# A nanobody against a Eubacteriales methyltransferase

The nanobody covered a patch of a Eubacteriales methyltransferase where beta strands, bearing both acidic and hydrophobic side chains, lay beside a helix and nearby loops. All structures and binding effects described here were inferred by computation, not observed in experiments.

Target sequence, possibly a single domain: MDKVLVEIQVPAINEVYDAFIPVDVQLGQVTELVGRLVEKLSDGNFRFSNTTVLCNAETGNIYDINIVVEELKIKNGSRFILI

Starting nanobody: QVQLVESGGGLVQAGGSLRLSCAVSGRTFSIIAVGWFRQAPGKEREFVAGIIFLLGKIYVADSAKGRFTISRDNAKNSVYLQMDSLKPEDTALYYCAAIDNALIFKARDEKNYDYWGQGTQVTVSS

In silico complex, binder last:
């Protein structure tokens, strides 16, 4: 399974994580997985919810959750903001 | 199963240098990162430097920036910590550790590390 190494910035808790994102799944599935894992790793200081989104850290754009990661120009070293 | 073996520790004068080695063996295909940690007597273990294998992304603790360099030799399956301008405050037991197949992690956080070496002693005299 191909994957990319990305950075996940979480401003609400002032933390930055590294993550391996599979390229063959929809971004919505990635957002849920990342959000749940960050909640666990932060001991609940970040809370995953149905409003949780991943944004491009450079542009601030929210990604279309129905598109597969490979089709979104996400690459090794891409940076995200988790809100 | 993964084994980590540190070497290169010893006694050195302040201002001197040492190079620590971490040999990684066993089922290493899923190892994604190696980090160096240290523990001085009476203190909590602390992060020193780490490298994520995919991009060679490096983290270095503030106390070591500009003095310590981490690198990896893929052919020898080893990770090195070059320690320059050593100070008595660097005296500690140094551990290498590895992260196995984690989806999301903080390389500075020891809780993310699955395998640990036995440690090598570094003693810096004034």
């Amino acid at each position: 399974m191909d994957k990319v190494l990305v950075e996940i910035q979480v401003p609400a808790i002032n933390e930055v994580y590294d993550a391996f994102i599979p390229v063959d799944v929809q971004l919505g599935q990635v957002t849920e997985l990342v959000g749940r894992l960050v909640e666990k790793l932060s001991d609940g200081n970040f809370r995953f919810s149905n409003t949780t989104v991943l944004c491009n850290a450079e542009t601030g754009n929210i990604y279309d959750i129905n598109i597969v990661v490979e089709e979104l120009k996400i690459k090794n070293g891409s940076r995200f903001i988790l809100i | 199963q993964v084994q980590l073996v540190e070497s290169g520790g010893g006694l050195v004068q302040a201002g001197g240098s040492l190079r620590l080695s971490c040999a990684v063996s066993g089922r290493t295909f899923s190892i994604i990162a190696v980090g160096w940690f240290r523990q001085a007597p009476g203190k909590e273990r602390e992060f020193v430097a780490g490298i994520i294998f995919l991009l060679g992304k490096i983290y270095v603790a503030d106390s070591a920036k500009g003095r310590f360099t981490i690198s990896r030799d893929n052919a020898k399956n080893s990770v090195y910590l070059q320690m320059d301008s050593l100070k008595p405050e660097d005296t500690a037991l140094y551990y290498c550790a590895a992260i196995d197949n984690a989806l999301i992690f903080k390389a500075r956080d020891e809780k993310n590390y699955d395998y640990w070496g036995q440690g090598t002693q570094v003693t810096v005299s004034s």

Residues are numbered sequentially along each chain, without an antibody numbering scheme. At the start, Leu103 and Phe105 in the binder's CDR3 loop formed backbone hydrogen bonds with target Phe20 and Asp18, while binder Ile104 reached toward the helix. CDR2 met target Leu5, Glu7, Asp18 and Asn76, and CDR1 touched target Phe20. Each candidate was made by mutating the best binder so far, called the baseline, and was compared with it.

## The target strand around Asp18 and the neighboring helix

The first candidate changed tyrosine 59 to valine and leucine 103 to valine, and it scored far below the baseline. Binder Val103 kept the backbone bond to target Phe20 and the contact with target Leu37, but Val59 lost the hydrogen bond to target Asp18. That loss was the likelier cause, although neither mutation was tested alone.

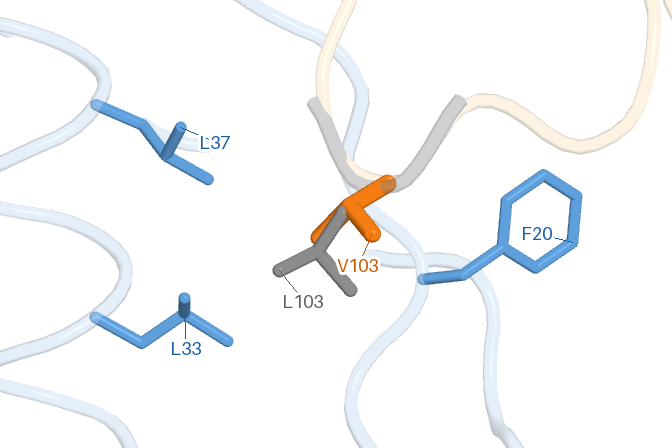
Leucine 103 to valine beside target Phe20, Leu33 and Leu37, with the old side chain gray, the new one orange and target residues blue. These views use one predicted model apiece and draw its polar contacts as dashes; only those that persist from model to model count as bonds in the text.

Changing phenylalanine 105 to tryptophan and asparagine 112 to histidine increased predicted affinity. The larger ring of Trp105 retained target Asp18 and Phe20 and also reached Leu5, while His112 settled against target Leu41, which asparagine had only grazed. Either gain may have outweighed binder Leu54 losing touch with target Phe20. Both mutations were carried forward.

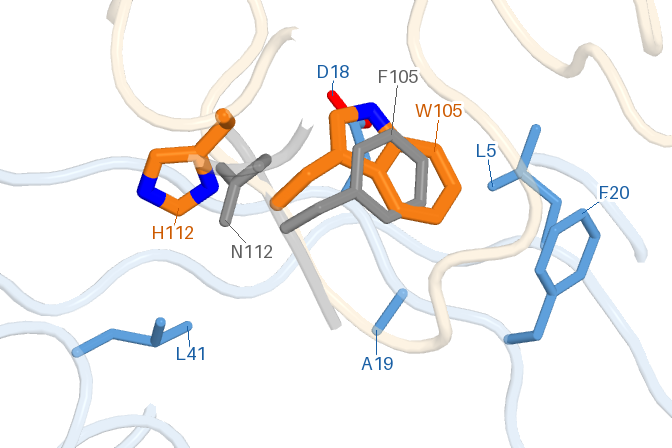
Phenylalanine 105 to tryptophan and asparagine 112 to histidine, with target Leu5, Asp18, Phe20 and Leu41.

With glycine 56 to serine and isoleucine 104 to methionine, the candidate came out ahead in the prediction and became the baseline. Binder position 56 made no lasting contact in either form. Met104 kept target Tyr17, Ala19, Leu37 and Leu41 and added Val34 and Val38, suggesting that a longer, flexible chain better filled the hydrophobic space between strand and helix. An indirect contribution from serine remained possible.

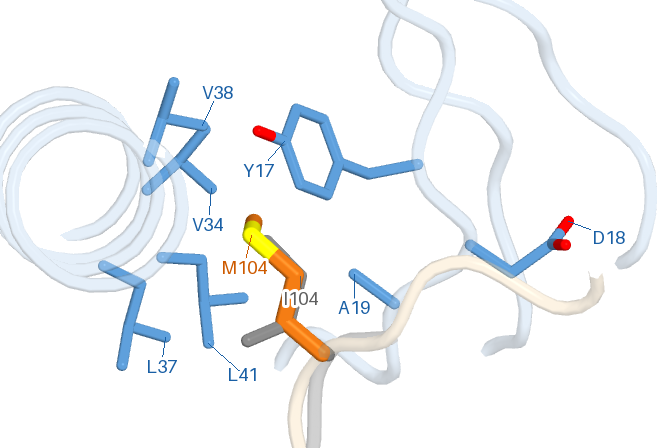
Isoleucine 104 to methionine among target Tyr17, Ala19, Val34, Leu37, Val38 and Leu41.

Isoleucine 32 to tyrosine with leucine 103 to lysine was predicted to destabilize the complex greatly. Both positions kept their contacts with target Phe20, although binder Trp105 lost one with target Ala19. The contacts explained little, but placing a charge near the hydrophobic helix may have been costly.

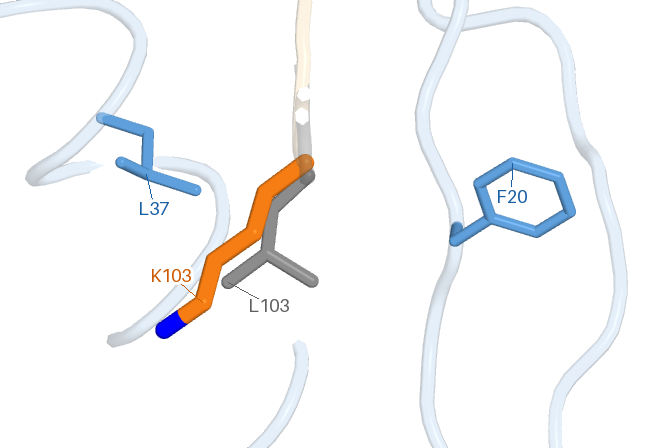
Leucine 103 to lysine near target Phe20 and Leu37.

## The CDR2 contacts and the pocket under CDR3

Predicted affinity fell sharply on changing leucine 55 to asparagine and lysine 57 to arginine. Binder Asn55 touched target Leu5 instead of Asn76, and Arg57 kept the salt bridge to target Glu7 but not that to Asp18. Binder Trp105 also lost target Ala19. Conserving the positive charge had not conserved its pairing.

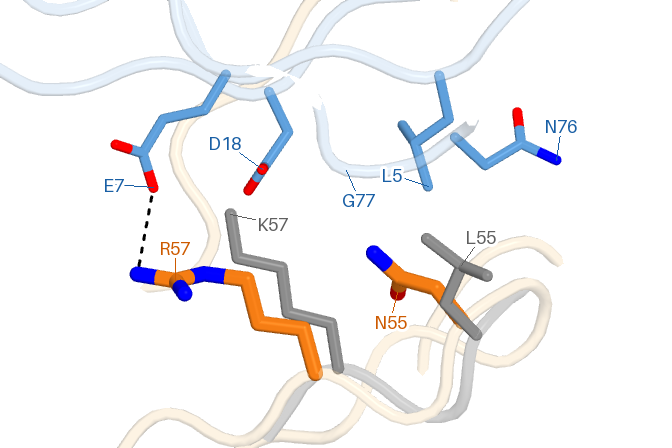
Leucine 55 to asparagine and lysine 57 to arginine, with target Leu5, Glu7, Asp18 and Asn76.

The combination of alanine 102 to isoleucine and methionine 104 to tyrosine scored far below the baseline. This candidate could not be placed reliably on the target, so its contacts were unknown. Binder Ala102 had only brushed target Phe20, whereas Met104 had occupied a pocket that might not accommodate a rigid aromatic ring.

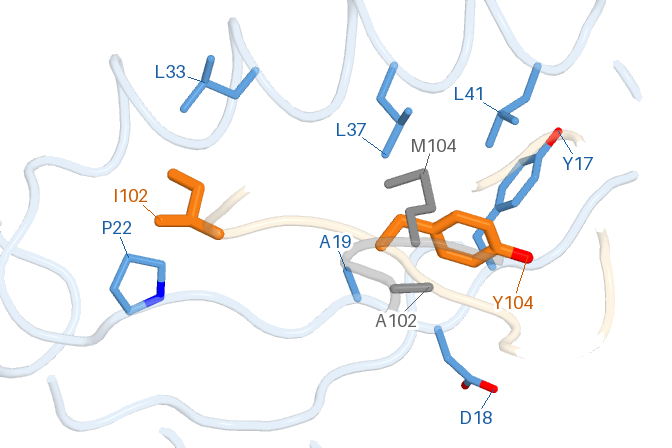
Methionine 104 to tyrosine and alanine 102 to isoleucine, with target Tyr17, Ala19, Pro22, Leu33, Leu37 and Leu41.

Leucine 55 to phenylalanine with tyrosine 59 to tryptophan came out far behind in the prediction. Binder Phe55 added target Leu5 and Gly77, Trp59 added target Val16 while still bonding to Asp18, and Leu54 gained target Asn76. These contacts did not explain the result, a reminder that touching more surface need not mean fitting better.

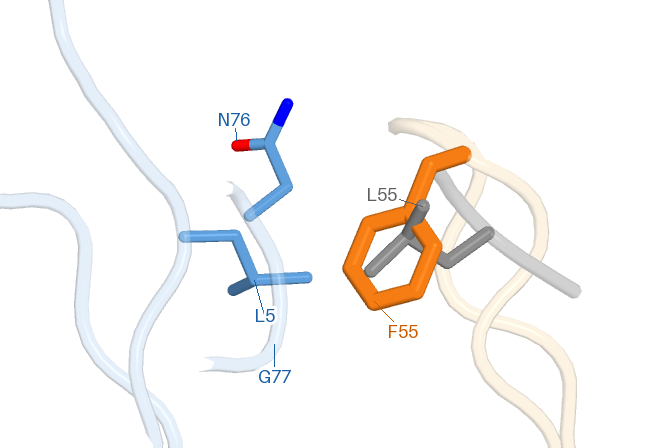
Leucine 55 to phenylalanine beside target Leu5, Asn76 and Gly77.

Mutating leucine 55 to lysine and methionine 104 to asparagine was predicted to be very harmful. No dependable binding arrangement emerged. A short, polar asparagine would plausibly suit methionine's hydrophobic pocket poorly, although replacing the leucine that had rested on target Asn76 could also have mattered.

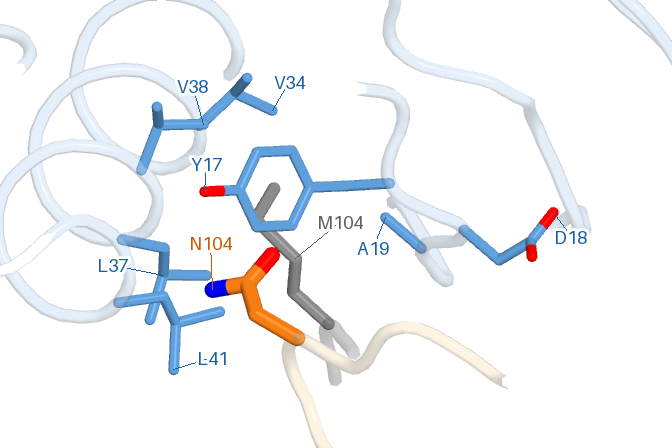
Methionine 104 to asparagine, overlaid on the earlier design's pose, with target Tyr17, Ala19, Val34, Leu37, Val38 and Leu41.

A candidate pairing leucine 55 to asparagine with alanine 102 to isoleucine scored far below the baseline. Binder Asn55 again exchanged target Asn76 for Leu5, while Ile102, like alanine, hardly met target Phe20. Binder Leu54 gained target Asn76, and Trp105 lost target Ala19. The repeated decline cast suspicion on Asn55 without isolating it.

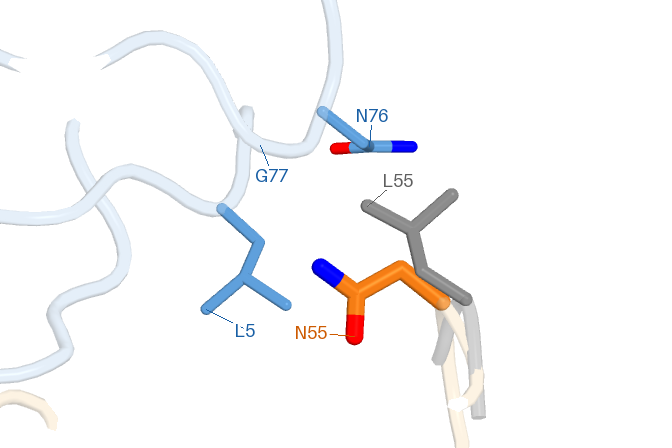
Leucine 55 to asparagine near target Leu5, Asn76 and Gly77.

## The surface around target Leu5 and Phe20

Leucine 54 to phenylalanine with leucine 103 to methionine left predicted affinity essentially unchanged. Binder Phe54 extended from target Leu5 to Phe20 and Asn76, and Met103 kept its backbone bond while reaching target Leu33. These hydrophobic replacements appeared to be tolerated, but they were not carried forward.

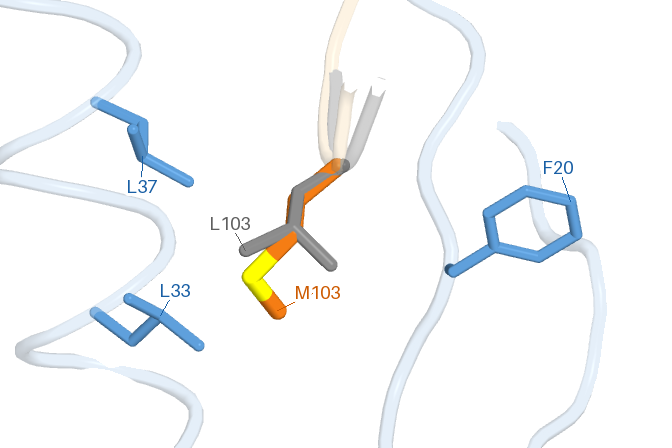
Leucine 103 to methionine with target Phe20, Leu33 and Leu37.

Changing leucine 54 to valine and tyrosine 59 to tryptophan decreased predicted affinity. Binder Val54 added target Phe20 and Asn76, Trp59 added target Val16 and kept a hydrogen bond to Asp18, and Ile52 reached target Leu5. Nothing in these gains accounted for the decline.

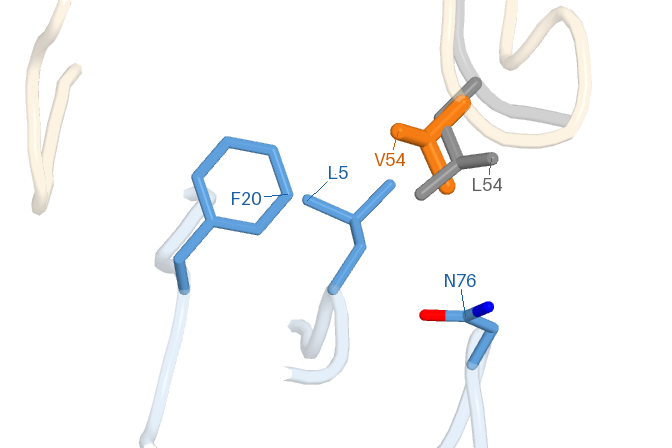
Leucine 54 to valine with target Leu5, Phe20 and Asn76.

## The charged positions at target Glu15 and Lys3

Methionine 104 to glutamine with lysine 106 to phenylalanine was predicted to destabilize the complex severely. The candidate's position on the target was uncertain. Glutamine resembles methionine in length but is polar, and phenylalanine cannot reproduce the salt bridge from binder Lys106 to target Glu15, so either mutation could have contributed.

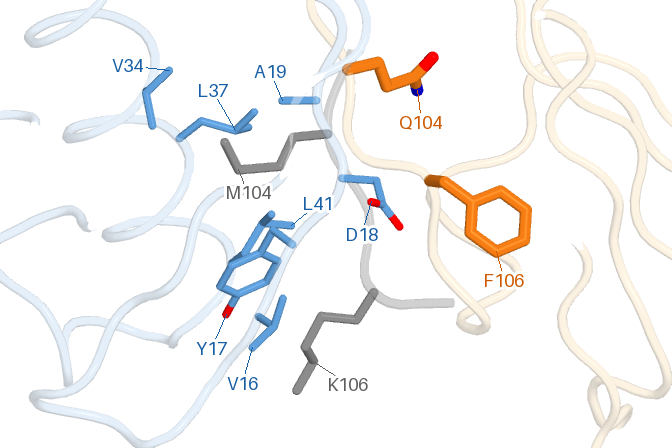
Methionine 104 to glutamine and lysine 106 to phenylalanine, with target Val16, Tyr17, Ala19, Val34, Leu37 and Leu41.

Isoleucine 32 to arginine with lysine 106 to asparagine scored above the baseline. Binder Arg32 stayed against target Phe20, despite the like charge of target Lys3 nearby. Asn106 replaced the salt bridge to target Glu15 with a hydrogen bond and kept target Tyr17.

Elsewhere, binder Lys111 formed a salt bridge with target Asp43, and binder Leu54 and Leu55 regained target Phe20 and Leu5, respectively, although Trp105 lost target Ala19. The benefit may therefore have come from a broader adjustment of the interface. Both mutations entered the baseline.

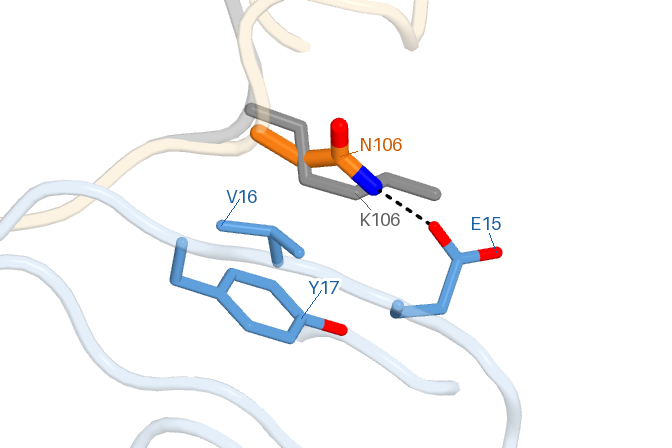
Lysine 106 to asparagine beside target Glu15, Val16 and Tyr17.

With arginine 32 to glutamate and tyrosine 59 to tryptophan, the candidate came out behind in the prediction. Binder Glu32 removed the like-charge pairing with target Lys3 but formed no salt bridge to it. Trp59 merely reproduced tyrosine's contacts, and binder Leu55 lost target Leu5. Relieving an apparent repulsion was not enough in this combination.

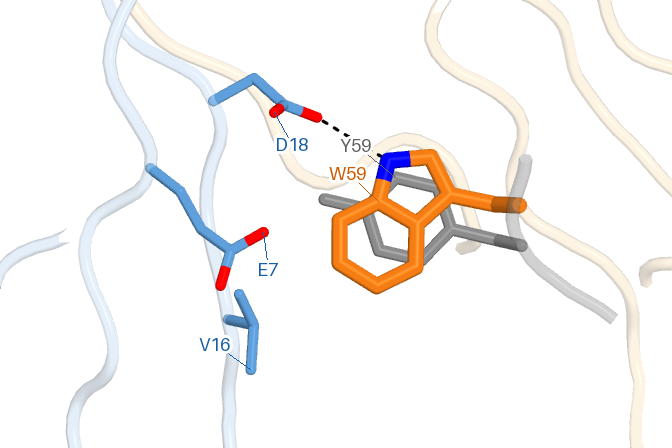
Tyrosine 59 to tryptophan with target Glu7, Val16 and Asp18.

Reverting tryptophan 105 to phenylalanine and asparagine 106 to lysine was predicted to be harmful. The salt bridge to target Glu15 returned, and binder Leu54 and Leu103 gained target Asn76 and Lys3, respectively. However, binder positions 105 and 55 both lost target Leu5, and Lys111 parted from target Asp43. The result supported Trp105 and Asn106 as a pair without separating their effects.

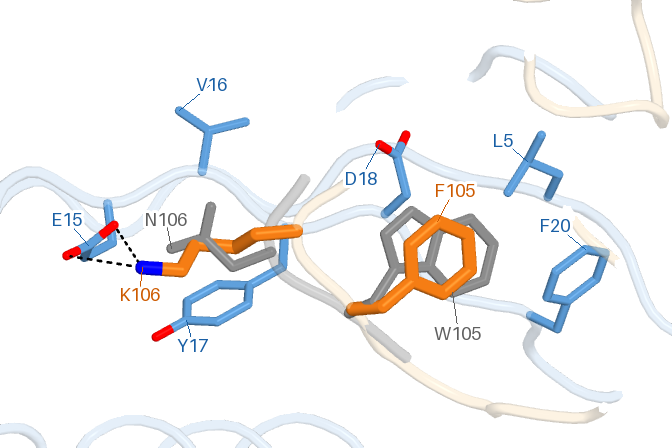
Tryptophan 105 to phenylalanine and asparagine 106 to lysine, with target Leu5, Glu15, Tyr17, Asp18 and Phe20.

## CDR2 between target Asp18 and Asn76

Predicted affinity decreased with arginine 32 to glutamate and tyrosine 59 to leucine. Binder Glu32 still lay on target Phe20, but Leu59 lost target Val16 and Asp18, and Lys111 lost target Asp43. Like valine, leucine has no side-chain hydrogen-bond donor, which probably made it a poor partner for aspartate.

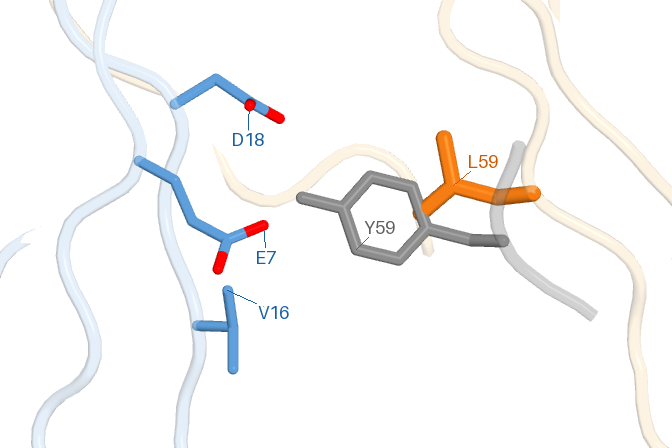
Tyrosine 59 to leucine with target Glu7, Val16 and Asp18.

Leucine 55 to lysine together with lysine 57 to tyrosine scored below the baseline. Binder Lys55 kept target Asn76 but lost Leu5, and Tyr57 offered a hydrogen bond to target Asp18 in place of the salt bridges. New hydrogen bonds from binder Tyr59 to target Glu7 and from Trp105 to target Asp18 apparently did not compensate.

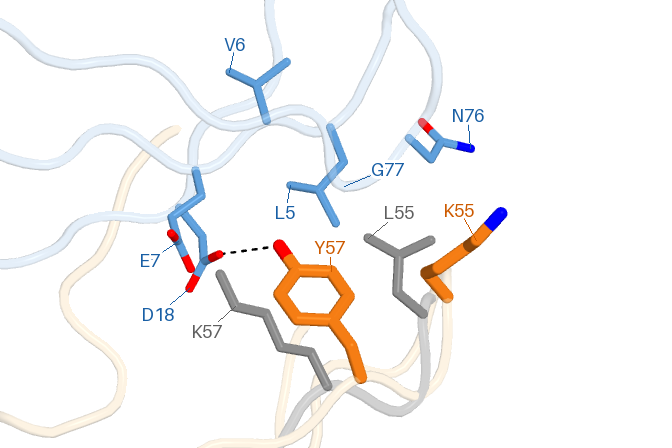
Lysine 57 to tyrosine and leucine 55 to lysine, with target Leu5, Glu7, Asp18 and Asn76.

Changing leucine 55 to proline and leucine 103 to isoleucine was predicted to destabilize the complex. Both positions kept their contacts, and binder Ile103, Ile52 and His112 gained target Leu37, Leu5 and Tyr17, respectively. Yet binder Leu54 lost target Leu5 and Phe20, and Lys111 lost target Asp43. Proline's constrained backbone may have displaced its neighbor in the loop.

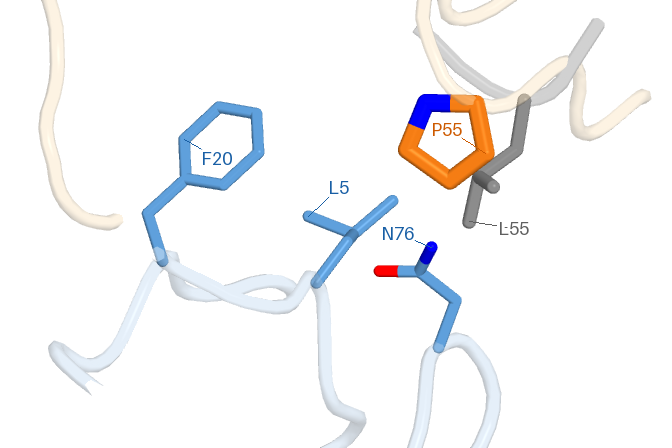
Leucine 55 to proline, with the old binder overlaid on the new pose, near target Leu5, Phe20 and Asn76.

## The whole interface

The best design scored far above the starting nanobody and had a confidently predicted interface. It carried isoleucine 32 to arginine, glycine 56 to serine, isoleucine 104 to methionine, phenylalanine 105 to tryptophan, lysine 106 to asparagine and asparagine 112 to histidine.

Final sequence: QVQLVESGGGLVQAGGSLRLSCAVSGRTFSIRAVGWFRQAPGKEREFVAGIIFLLSKIYVADSAKGRFTISRDNAKNSVYLQMDSLKPEDTALYYCAAIDNALMWNARDEKHYDYWGQGTQVTVSS

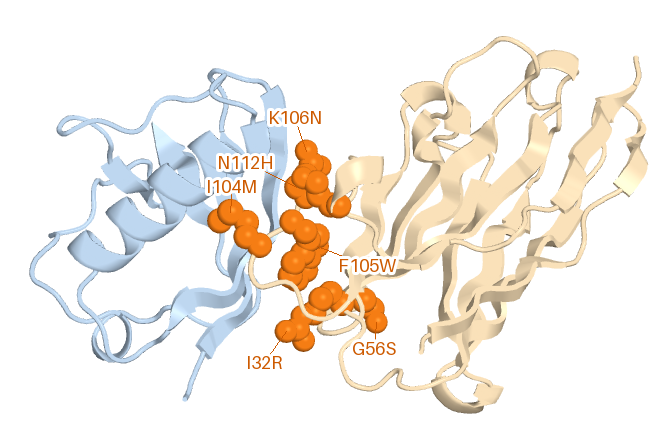
The final complex, with the target pale blue, the binder pale orange and side chains that differ from the start as orange spheres.

The predictions favored a CDR3 whose backbone paired with target Asp18 and Phe20, with a flexible hydrophobic methionine at 104 between strand and helix and a broad tryptophan at 105 reaching target Leu5. Around this core, they favored leucine or methionine at binder position 103, Asn106 by target Glu15, His112 on target Leu41 and Arg32 on target Phe20. In CDR2, they favored hydrophobic residues at 54 and 55, particularly leucine at 55, with Lys57 bridging target Glu7 and Asp18 and Tyr59 hydrogen-bonding to that same aspartate.

They disfavored candidates with polar amides or tyrosine at binder position 104, lysine at 103, glutamate at 32, isoleucine at 102, or any tested replacement at 55, 57 or 59, even when it added contacts. Because the mutations always came in pairs, these preferences for individual positions remained inferences.